# Antibody Fv variants against an SCP-2 sterol transfer family protein

The target is an SCP-2 sterol transfer family protein from *Fictibacillus*.

Target sequence: MNWDQWVNDIQKTEFLRPLVGNEAAKVSTEGKTICFTFTNTITGKERSILLSGHDEELRLVCTGECTLSTLIKKGKLSFTGTYREQLKLDSLLYLARSEQSRPKEMV

Starting Fv, with heavy (HC) and light (LC) chains each numbered sequentially: VH: QVQLVQSGAEVKKPGASVKVSCKAFGYDIETNPIHWVRQAPGQGLEWVGWILPFIGFTRYAQKFQGRVTMTRDTSISTAYMELSRLRSDDTAVYYCAREGDITRLPYFDYWGQGTMVTVSS VL: DIQMTQSPSSVSASVGDRVTIACQASQSVGIRLNWYQQRPGKAPQLLIYKASTLQSGVPSRFSGSGSGTDFTLTINSLQPEDFATYYCQQTYSLPYTFGGGTKLEIK

A model of the two together, with the target as the first chain:
């Protein structure tokens, strides 16, 4: 999978910004790890959530073949966030898929 | 056991509004999308829209845009659908349905029992 | 909107018969096609998702096949509890649309 292209596509859609309230979200990759960095736009404080695993399992979640929650429950991906951060990320990945397959921006 | 329980039947006049509730049992309502589907008497199924309860994001079928509002109160594990400016052809059973979590290819694995909404003068 | 056409609209059959129900999409939906059973006076129940995957607890006499635009639901060795209406549904694009239904009646 072309991870640089995937990160570019996700960042361009602005879909993350409306969903995080006072936080700006950034996505990056390094090796077998996807890093989600959240910056509080008022205080400037940063926090990161790491999603790690083999390329195939990362591909499955990013292409929408499996939910993030399923692969975490099976121990196929490791995740450094809380349960509620897992739910937020699962929702964001769900909407990112919808935006990539949707022909227009309208709700 | 996963279960969706809906509010009781409603009789409304044209021009009124109706709000149907859907309470989730046996799972965390914030984990799955909730869809709303209606069925006019003797007719097929029609998708109305969906909500992501964790973040409150919604999408509606175009024919309902401007008349339907889907909301939730996650503190009581409940999703809502409100339909305004009712007309006689809105008479239907309204179902809530949960989107399954095994794959991102949507399918509705659990359904509420349905809420009959009758619109008559 | 993607139109879903089911045929036949109704079918009469006897216990033990093999019944096949067709569903055609107005454009390709890949494998994003589901089948539901609705018994009289009850909510729909999921039978099949992803065109051919049986939902947990669904008897093996039910099977689904197809991809793209043409799909079939097959019931082998019809049982008394199978008298119901069957709906296909595409979930390729919003709005998610259903076929018109196929009513299966006892002969």
């Amino acid at each position: 999978m072309n991870w640089d292209q995937w990160v570019n596509d996700i960042q361009k859609t602005e879909f993350l910004r409306p969903l995080v309230g006072n936080e700006a979200a950034k996505v990056s990759t390094e090796g077998k790890t996807i890093c989600f960095t959240f910056t509080n736009t008022i205080t400037g404080k940063e926090r990161s959530i790491l999603l790690s695993g083999h390329d195939e399992e990362l591909r499955l979640v990013c292409t929408g073949e499996c939910t993030l929650s399923t692969l975490i429950k099976k121990g196929k991906l490791s995740f450094t966030g809380t349960y509620r951060e897992q739910l937020k990320l699962d929702s964001l990945l769900y909407l990112a898929r919808s935006e990539q397959s949707r022909p227009k921006e309208m709700v | 056991q996963v279960q969706l329980v809906q509010s009781g039947a409603e009789v409304k006049k044209p021009g009124a509004s109706v709000k149907v509730s859907c309470k989730a049992f046996g799972y965390d309502i914030e984990t799955n999308p909730i869809h709303w589907v209606r069925q006019a008497p003797g007719q097929g199924l029609e998708w109305v829209g969906w909500i992501l309860p964790f973040i409150g994001f919604t999408r509606y079928a175009q024919k309902f845009q401007g008349r339907v509002t889907m909301t939730r109160d996650t503190s009581i594990s409940t999703a809502y659908m409100e339909l305004s400016r009712l007309r006689s052809d809105d008479t239907a059973v309204y179902y809530c349905a949960r989107e399954g979590d095994i794959t991102r290819l949507p399918y509705f694995d659990y359904w509420g029992q349905g809420t009959m909404v009758t619109v008559s003068s | 909107d993607i139109q879903m056409t089911q045929s036949p609209s109704s079918v009469s059959a006897s216990v033990g018969d093999r019944v096949t129900i067709a569903c055609q999409a107005s454009q390709s939906v890949g494998i994003r096609l589901n089948w539901y059973q609705q018994r009289p006076g009850k909510a729909p129940q999921l039978l099949i998702y992803k065109a051919s995957t049986l939902q947990s607890g669904v008897p093996s006499r039910f099977s689904g096949s197809g991809s793209g635009t043409d799909f079939t639901l097959t019931i082998n060795s019809l049982q008394p509890e199978d008298f119901a209406t069957y709906y296909c549904q595409q979930t390729y694009s919003l709005p998610y649309t259903f076929g018109g239904g196929t009513k299966l009646e006892i002969k």

All structures and binding outcomes here are computed predictions, not laboratory measurements.

## Round 1: HC F57H

With HC F57H on the binder, predicted binding goes up relative to the starting design. This CDR-H2 position rests against target L95 with either ring, and HC P33 gains contact with target Y94. The smaller, more polar histidine may suit a partly exposed site, although the contacts do not establish the cause. The variant becomes the working design.

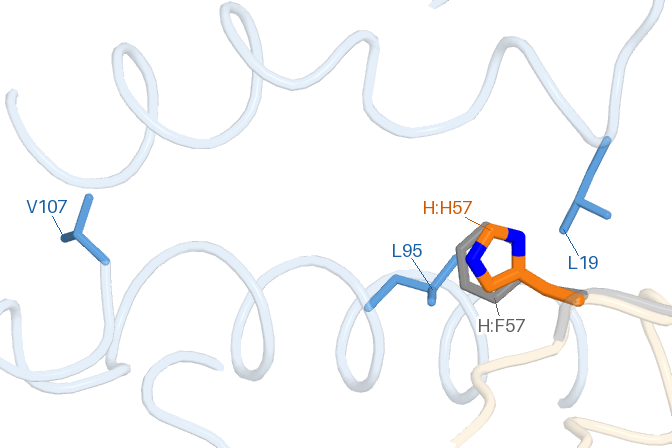
HC F57H beside target L19, L95 and V107, with the old side chain in gray, the new one in orange and target residues in blue. Throughout, dashed lines are the polar contacts of just the one model drawn; the discussion ignores those that don't recur across predictions.

## Round 2: HC E99I

The HC E99I change is predicted to hurt binding severely. In CDR-H3, the glutamate lies against target Y94 and hydrogen-bonds to it; with isoleucine, the Fv cannot be placed reliably on the target. Isoleucine has no side-chain hydrogen-bonding group, which suggests that hydrophobic contact alone is insufficient here. HC E99 is retained.

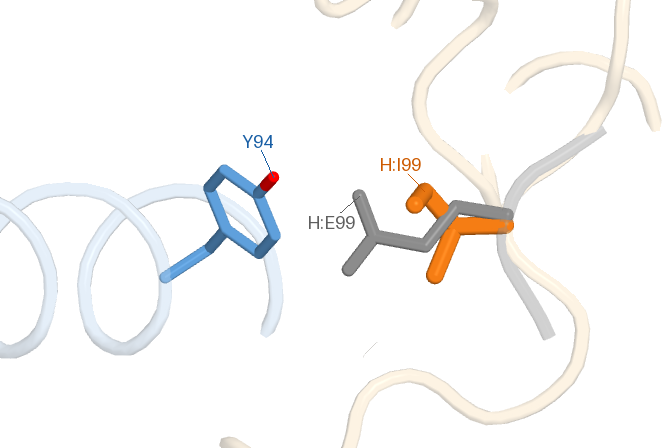
HC E99I overlaid on the earlier design's pose, with target Y94.

## Round 3: HC L105H

Modelled binding by the HC L105H variant surpasses that of the working design. The CDR-H3 leucine only grazes target R97, whereas histidine sits against target E65 and forms a hydrogen bond with it. The binding pose shifts, and HC R59 comes to rest on target R102. A polar partner for the acidic target loop plausibly accounts for the gain, and the mutation is carried forward.

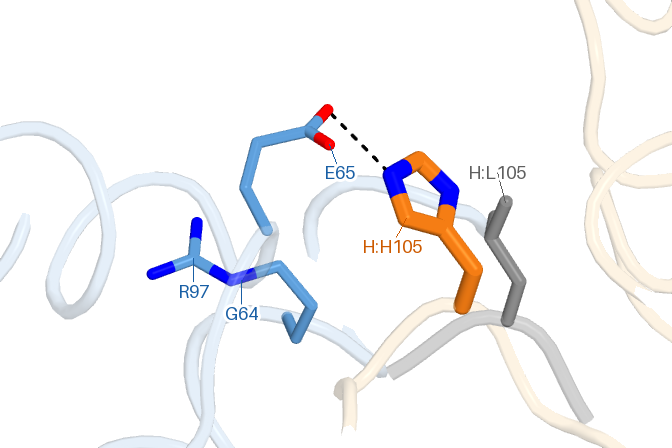
HC L105H with target G64, E65 and R97.

## Round 4: HC R104K

The computed verdict on HC R104K is greatly reduced binding. This CDR-H3 arginine contacts target G64, T67 and Y94, and its backbone hydrogen-bonds to that of G64. The lysine variant yields no dependable complex. Because lysine preserves the positive charge, the site probably depends on arginine's reach or its flat guanidinium group. The working design keeps arginine.

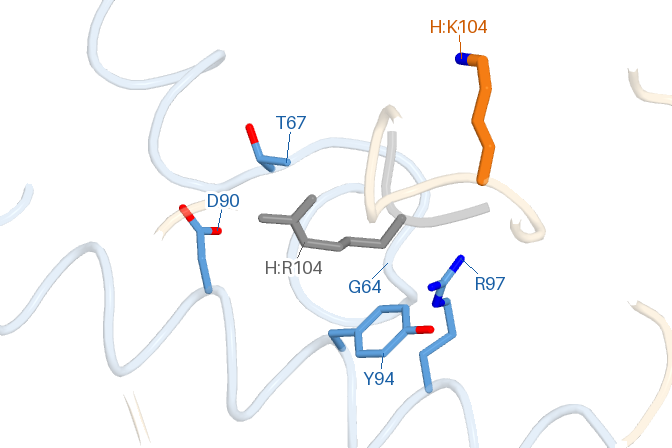
HC R104K with target G64, T67, D90, Y94 and R97.

## Round 5: HC P33G

With HC P33G, predicted binding falls far below that of the working design. The CDR-H1 proline presses against target Y94, while glycine makes no persistent contact. The Fv also shifts, losing the packing of HC R59 on target R102 and the hydrogen bonds from the HC D101 backbone to target T67 and from HC T103 to the target E65 backbone. Exchanging a rigid ring for flexible glycine may thus loosen the neighboring loops as well. The mutation is dropped.

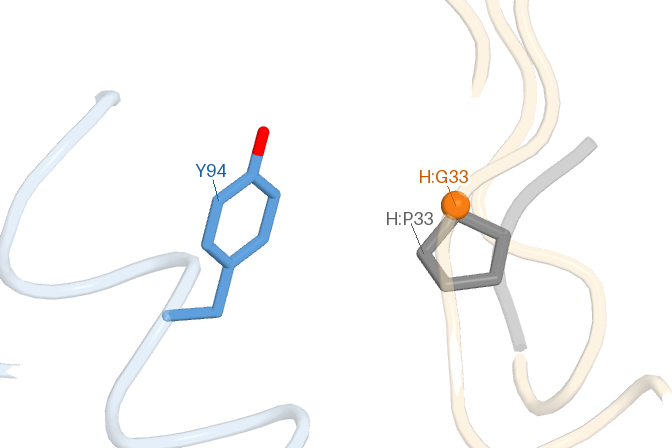
HC P33G with target Y94.

## Round 6: HC L52T

The HC L52T change is expected to weaken binding sharply. From CDR-H2, the leucine covers a helical patch formed by target S91, Y94 and L95. With threonine, the model finds no convincing arrangement. This shorter, more polar side chain probably cannot fill the same space against the helix, and HC L52 stays.

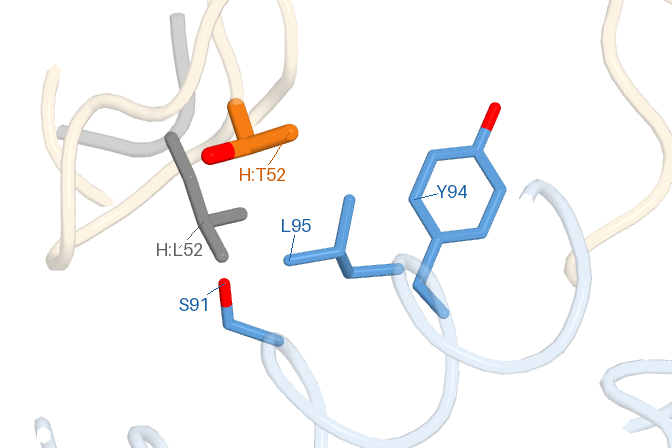
HC L52T with target S91, Y94 and L95.

## Round 7: HC L52K/I55L and LC L94Y

Predicted binding by the variant combining HC L52K/I55L with LC L94Y trails that of the working design by a wide margin. Beforehand, HC L52 contacts target S91, Y94 and L95, HC I55 contacts target L19 and L95, and LC L94 contacts target R102. Afterward, the placement of the Fv is uncertain. A lysine charge on a largely hydrophobic patch is a plausible liability, consistent with round 6, but the mutations' effects cannot be separated. None is kept.

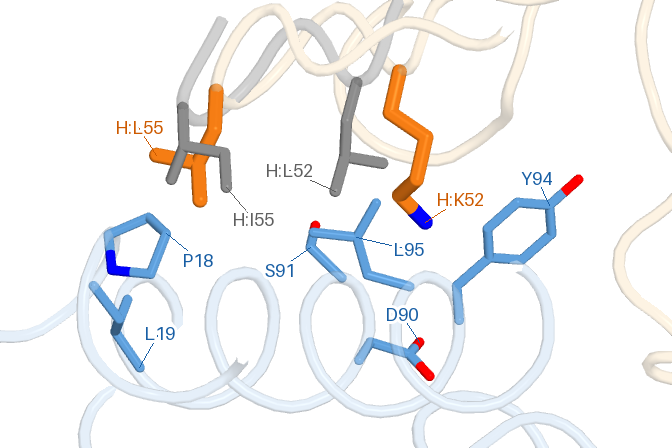
HC L52K/I55L with target P18, L19, D90, S91, Y94 and L95.

## Round 8: LC S93Y

The modelled verdict on LC S93Y is essentially unchanged binding. The CDR-L3 serine makes only glancing contact with target S101, and the larger tyrosine lies against target R102. That contact brings no evident benefit, perhaps because it involves an exposed loop at the edge of the site. The working design retains serine.

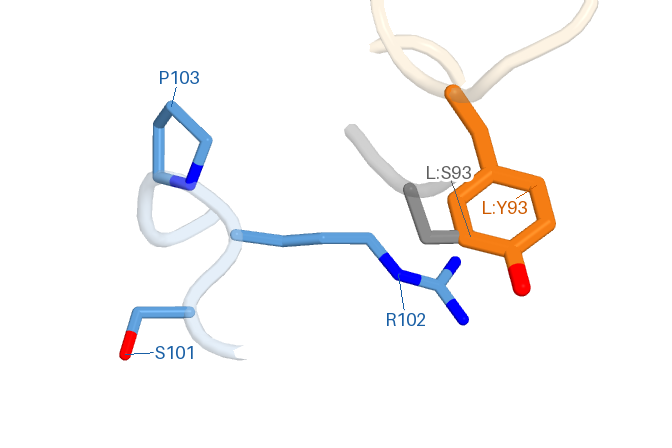
LC S93Y with target S101, R102 and P103.

## Round 9: HC D101G/R104P and LC S93Y

With HC D101G/R104P and LC S93Y together, computed binding drops steeply. In the working design, the HC D101 backbone hydrogen-bonds to target T67, HC R104 engages target G64, T67 and Y94, and LC S93 brushes target S101. The variant has no trustworthy pose for comparison. Since LC S93Y alone is neutral, suspicion falls on the CDR-H3 pair: glycine adds flexibility, while proline removes the arginine side chain and constrains the backbone. The set is discarded.

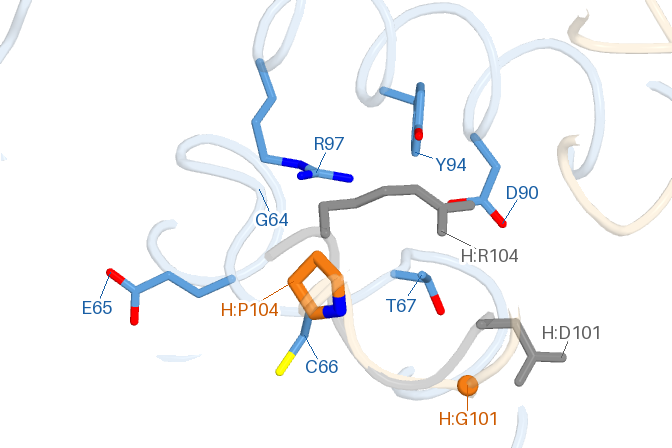
HC D101G/R104P with target G64, E65, T67, D90, Y94 and R97.

## Round 10: HC F54Q

The HC F54Q change hurts predicted binding. The CDR-H2 phenylalanine lies across target R84, L87 and K88, whereas glutamine reaches only L87 and K88. HC L52 also loses target L95, and HC I55 loses target L19; a new salt bridge between HC D28 and target R84 does not make up the difference. A nonpolar ring appears better matched to this surface of leucine and the aliphatic stems of basic residues. Phenylalanine is retained.

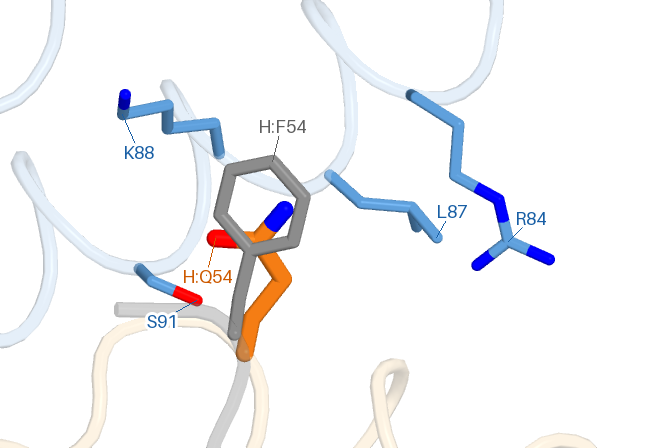
HC F54Q with target R84, L87, K88 and S91.

## Round 11: HC F54Y

Computed binding by the HC F54Y variant lags far behind that of the working design. Tyrosine preserves the contacts with target R84, L87 and K88 and adds a hydrogen bond to the R84 backbone. Elsewhere, HC I55 separates from target L19 and HC R59 no longer packs against target R102. As with glutamine, accommodating a polar group may disturb nearby packing, though the contacts do not explain so large a loss. The mutation is not adopted.

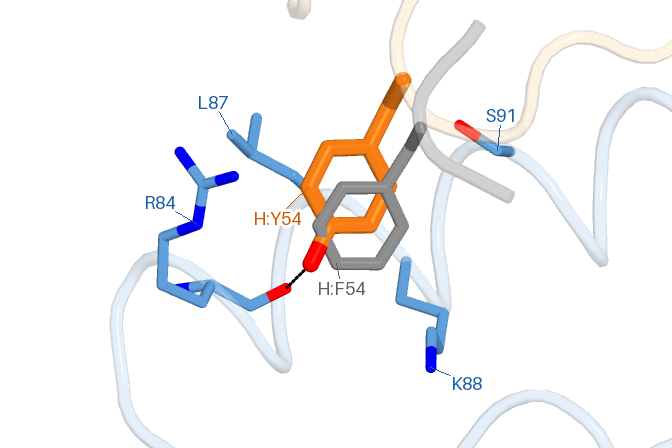
HC F54Y with target R84, L87, K88 and S91.

## Round 12: HC D28M/H57V/R104T

The prediction for HC D28M/H57V/R104T is much reduced binding. The mutations replace the residues that hydrogen-bond to target Y83 (HC D28), rest on target L95 (HC H57) and span target G64, T67 and Y94 (HC R104). No well-defined complex results. Given round 4, losing the arginine could be sufficient, but the other mutations may contribute. The working design is unchanged.

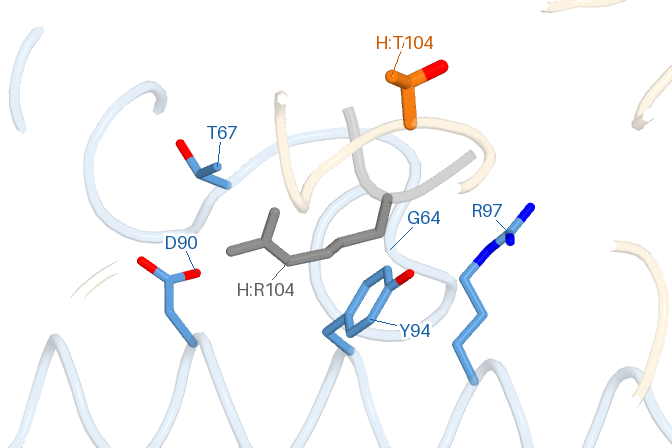
HC R104T with target G64, T67, D90, Y94 and R97.

## Round 13: HC D28Y

With HC D28Y on the binder, modelled binding goes down. The CDR-H1 aspartate hydrogen-bonds to target Y83, while tyrosine finds no stable partner on the target. HC R104 gains a backbone hydrogen bond to target R97, which does not offset the loss. A compact acceptor seems to suit this position better than a bulky ring, and aspartate stays.

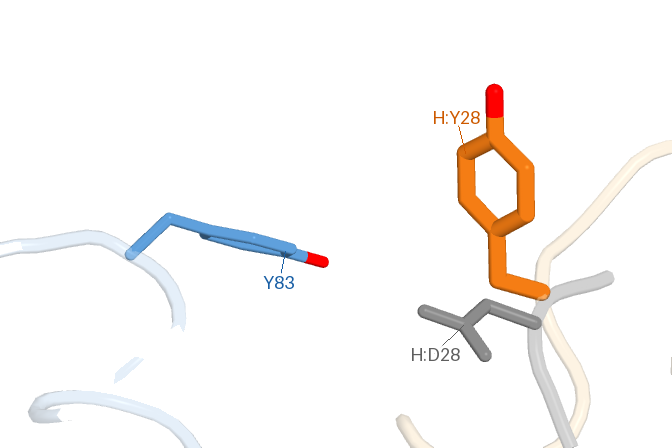
HC D28Y with target Y83.

## Round 14: HC F54W and LC Y92H/L94N

Combining HC F54W with LC Y92H/L94N is predicted to impair binding greatly. In the working design, HC F54 covers target R84, L87 and K88, the LC Y92 backbone hydrogen-bonds to target S101, and LC L94 touches target R102. The variant cannot be positioned with confidence. Tryptophan may be too large for a site already sensitive to substitution, but its effect is not isolated from the CDR-L3 mutations. None is carried forward.

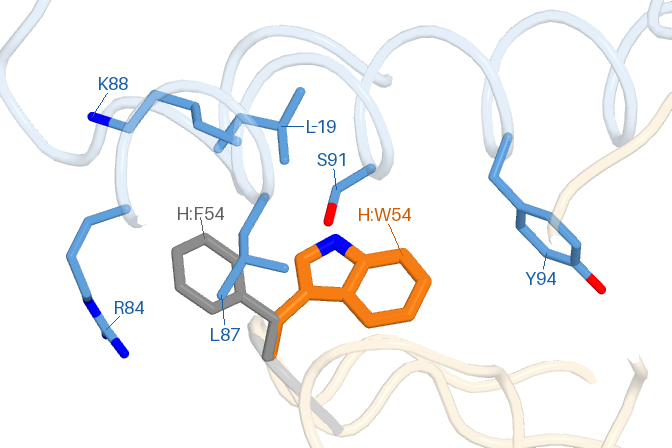
HC F54W overlaid on the earlier design's pose, with target L19, R84, L87, K88, S91 and Y94.

## Round 15: HC E30R/T103P/F108L

Predicted binding by the HC E30R/T103P/F108L variant exceeds that of the working design. HC E30R gives up a salt bridge with target R84 and puts a positive charge near it, but adds packing against target L87. HC T103P trades hydrogen bonds to the backbone of target G64 and E65 for packing against target G64, T67 and Y94. HC position 108 has no lasting target contact before or after.

Nearby CDR-H3 contacts also change. HC I102 now touches target E65, and HC R104 forms a salt bridge with E65 while releasing target T67 and Y94. The HC D101 backbone loses its hydrogen bond to target T67. Proline may take over the surface that arginine vacates, but no single mutation can be credited. All are carried forward.

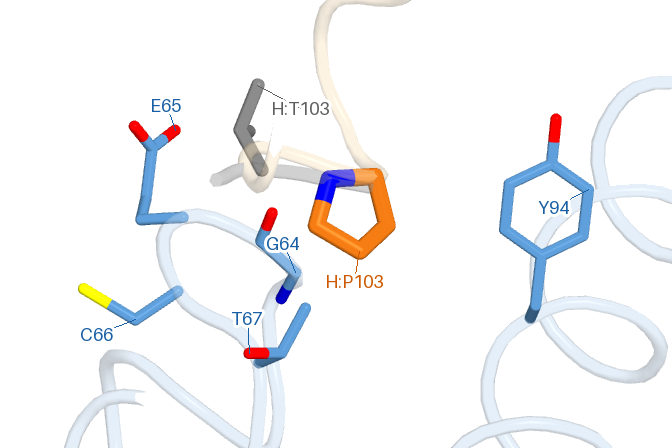
HC T103P with target G64, E65, C66, T67 and Y94.

## Final design

The best design of the series carries HC E30R/F57H/T103P/L105H/F108L and an unchanged LC. Its predicted binding is far better than that of the starting design, and its interface is modelled with moderate confidence.

Final sequence: VH: QVQLVQSGAEVKKPGASVKVSCKAFGYDIRTNPIHWVRQAPGQGLEWVGWILPFIGHTRYAQKFQGRVTMTRDTSISTAYMELSRLRSDDTAVYYCAREGDIPRHPYLDYWGQGTMVTVSS VL: DIQMTQSPSSVSASVGDRVTIACQASQSVGIRLNWYQQRPGKAPQLLIYKASTLQSGVPSRFSGSGSGTDFTLTINSLQPEDFATYYCQQTYSLPYTFGGGTKLEIK

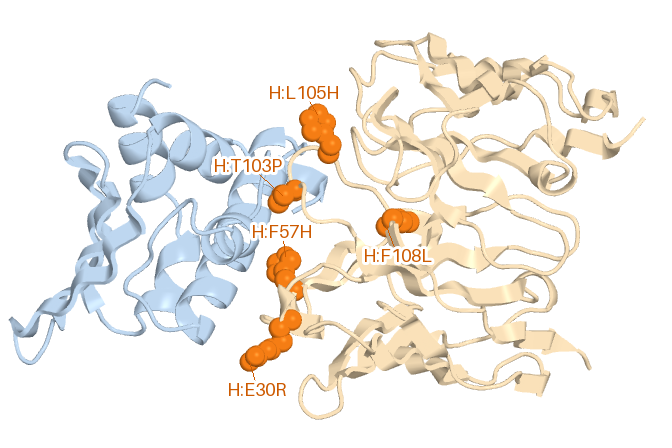
The whole final complex, with the target in pale blue, the binder in pale orange and side chains that differ from the start as orange spheres.

## What the predictions favor

The predictions favor an interface carried by the HC and centered on target Y94. HC P33, W50, L52 and P103 surround that ring with nonpolar surface, and HC E99 supplies a carboxylate to hydrogen-bond with it. Along the neighboring helical surface, the preferred side chains are phenylalanine at HC 54 for target R84, L87 and K88, aspartate at HC 28 for target Y83, and histidine over phenylalanine at HC 57 for target L95. At the target G64–E65 loop, the models favor arginine at HC 104 and a hydrogen-bonding histidine at HC 105.

They disfavor polar replacements at HC 52 and 54, glycine at HC 33, isoleucine or tyrosine in place of the acids at HC 99 and 28 respectively, and even lysine at HC 104. An added contact is not enough in itself: extra packing at LC 93 leaves predicted binding level, and the extra hydrogen bond at HC 54 accompanies a large predicted loss.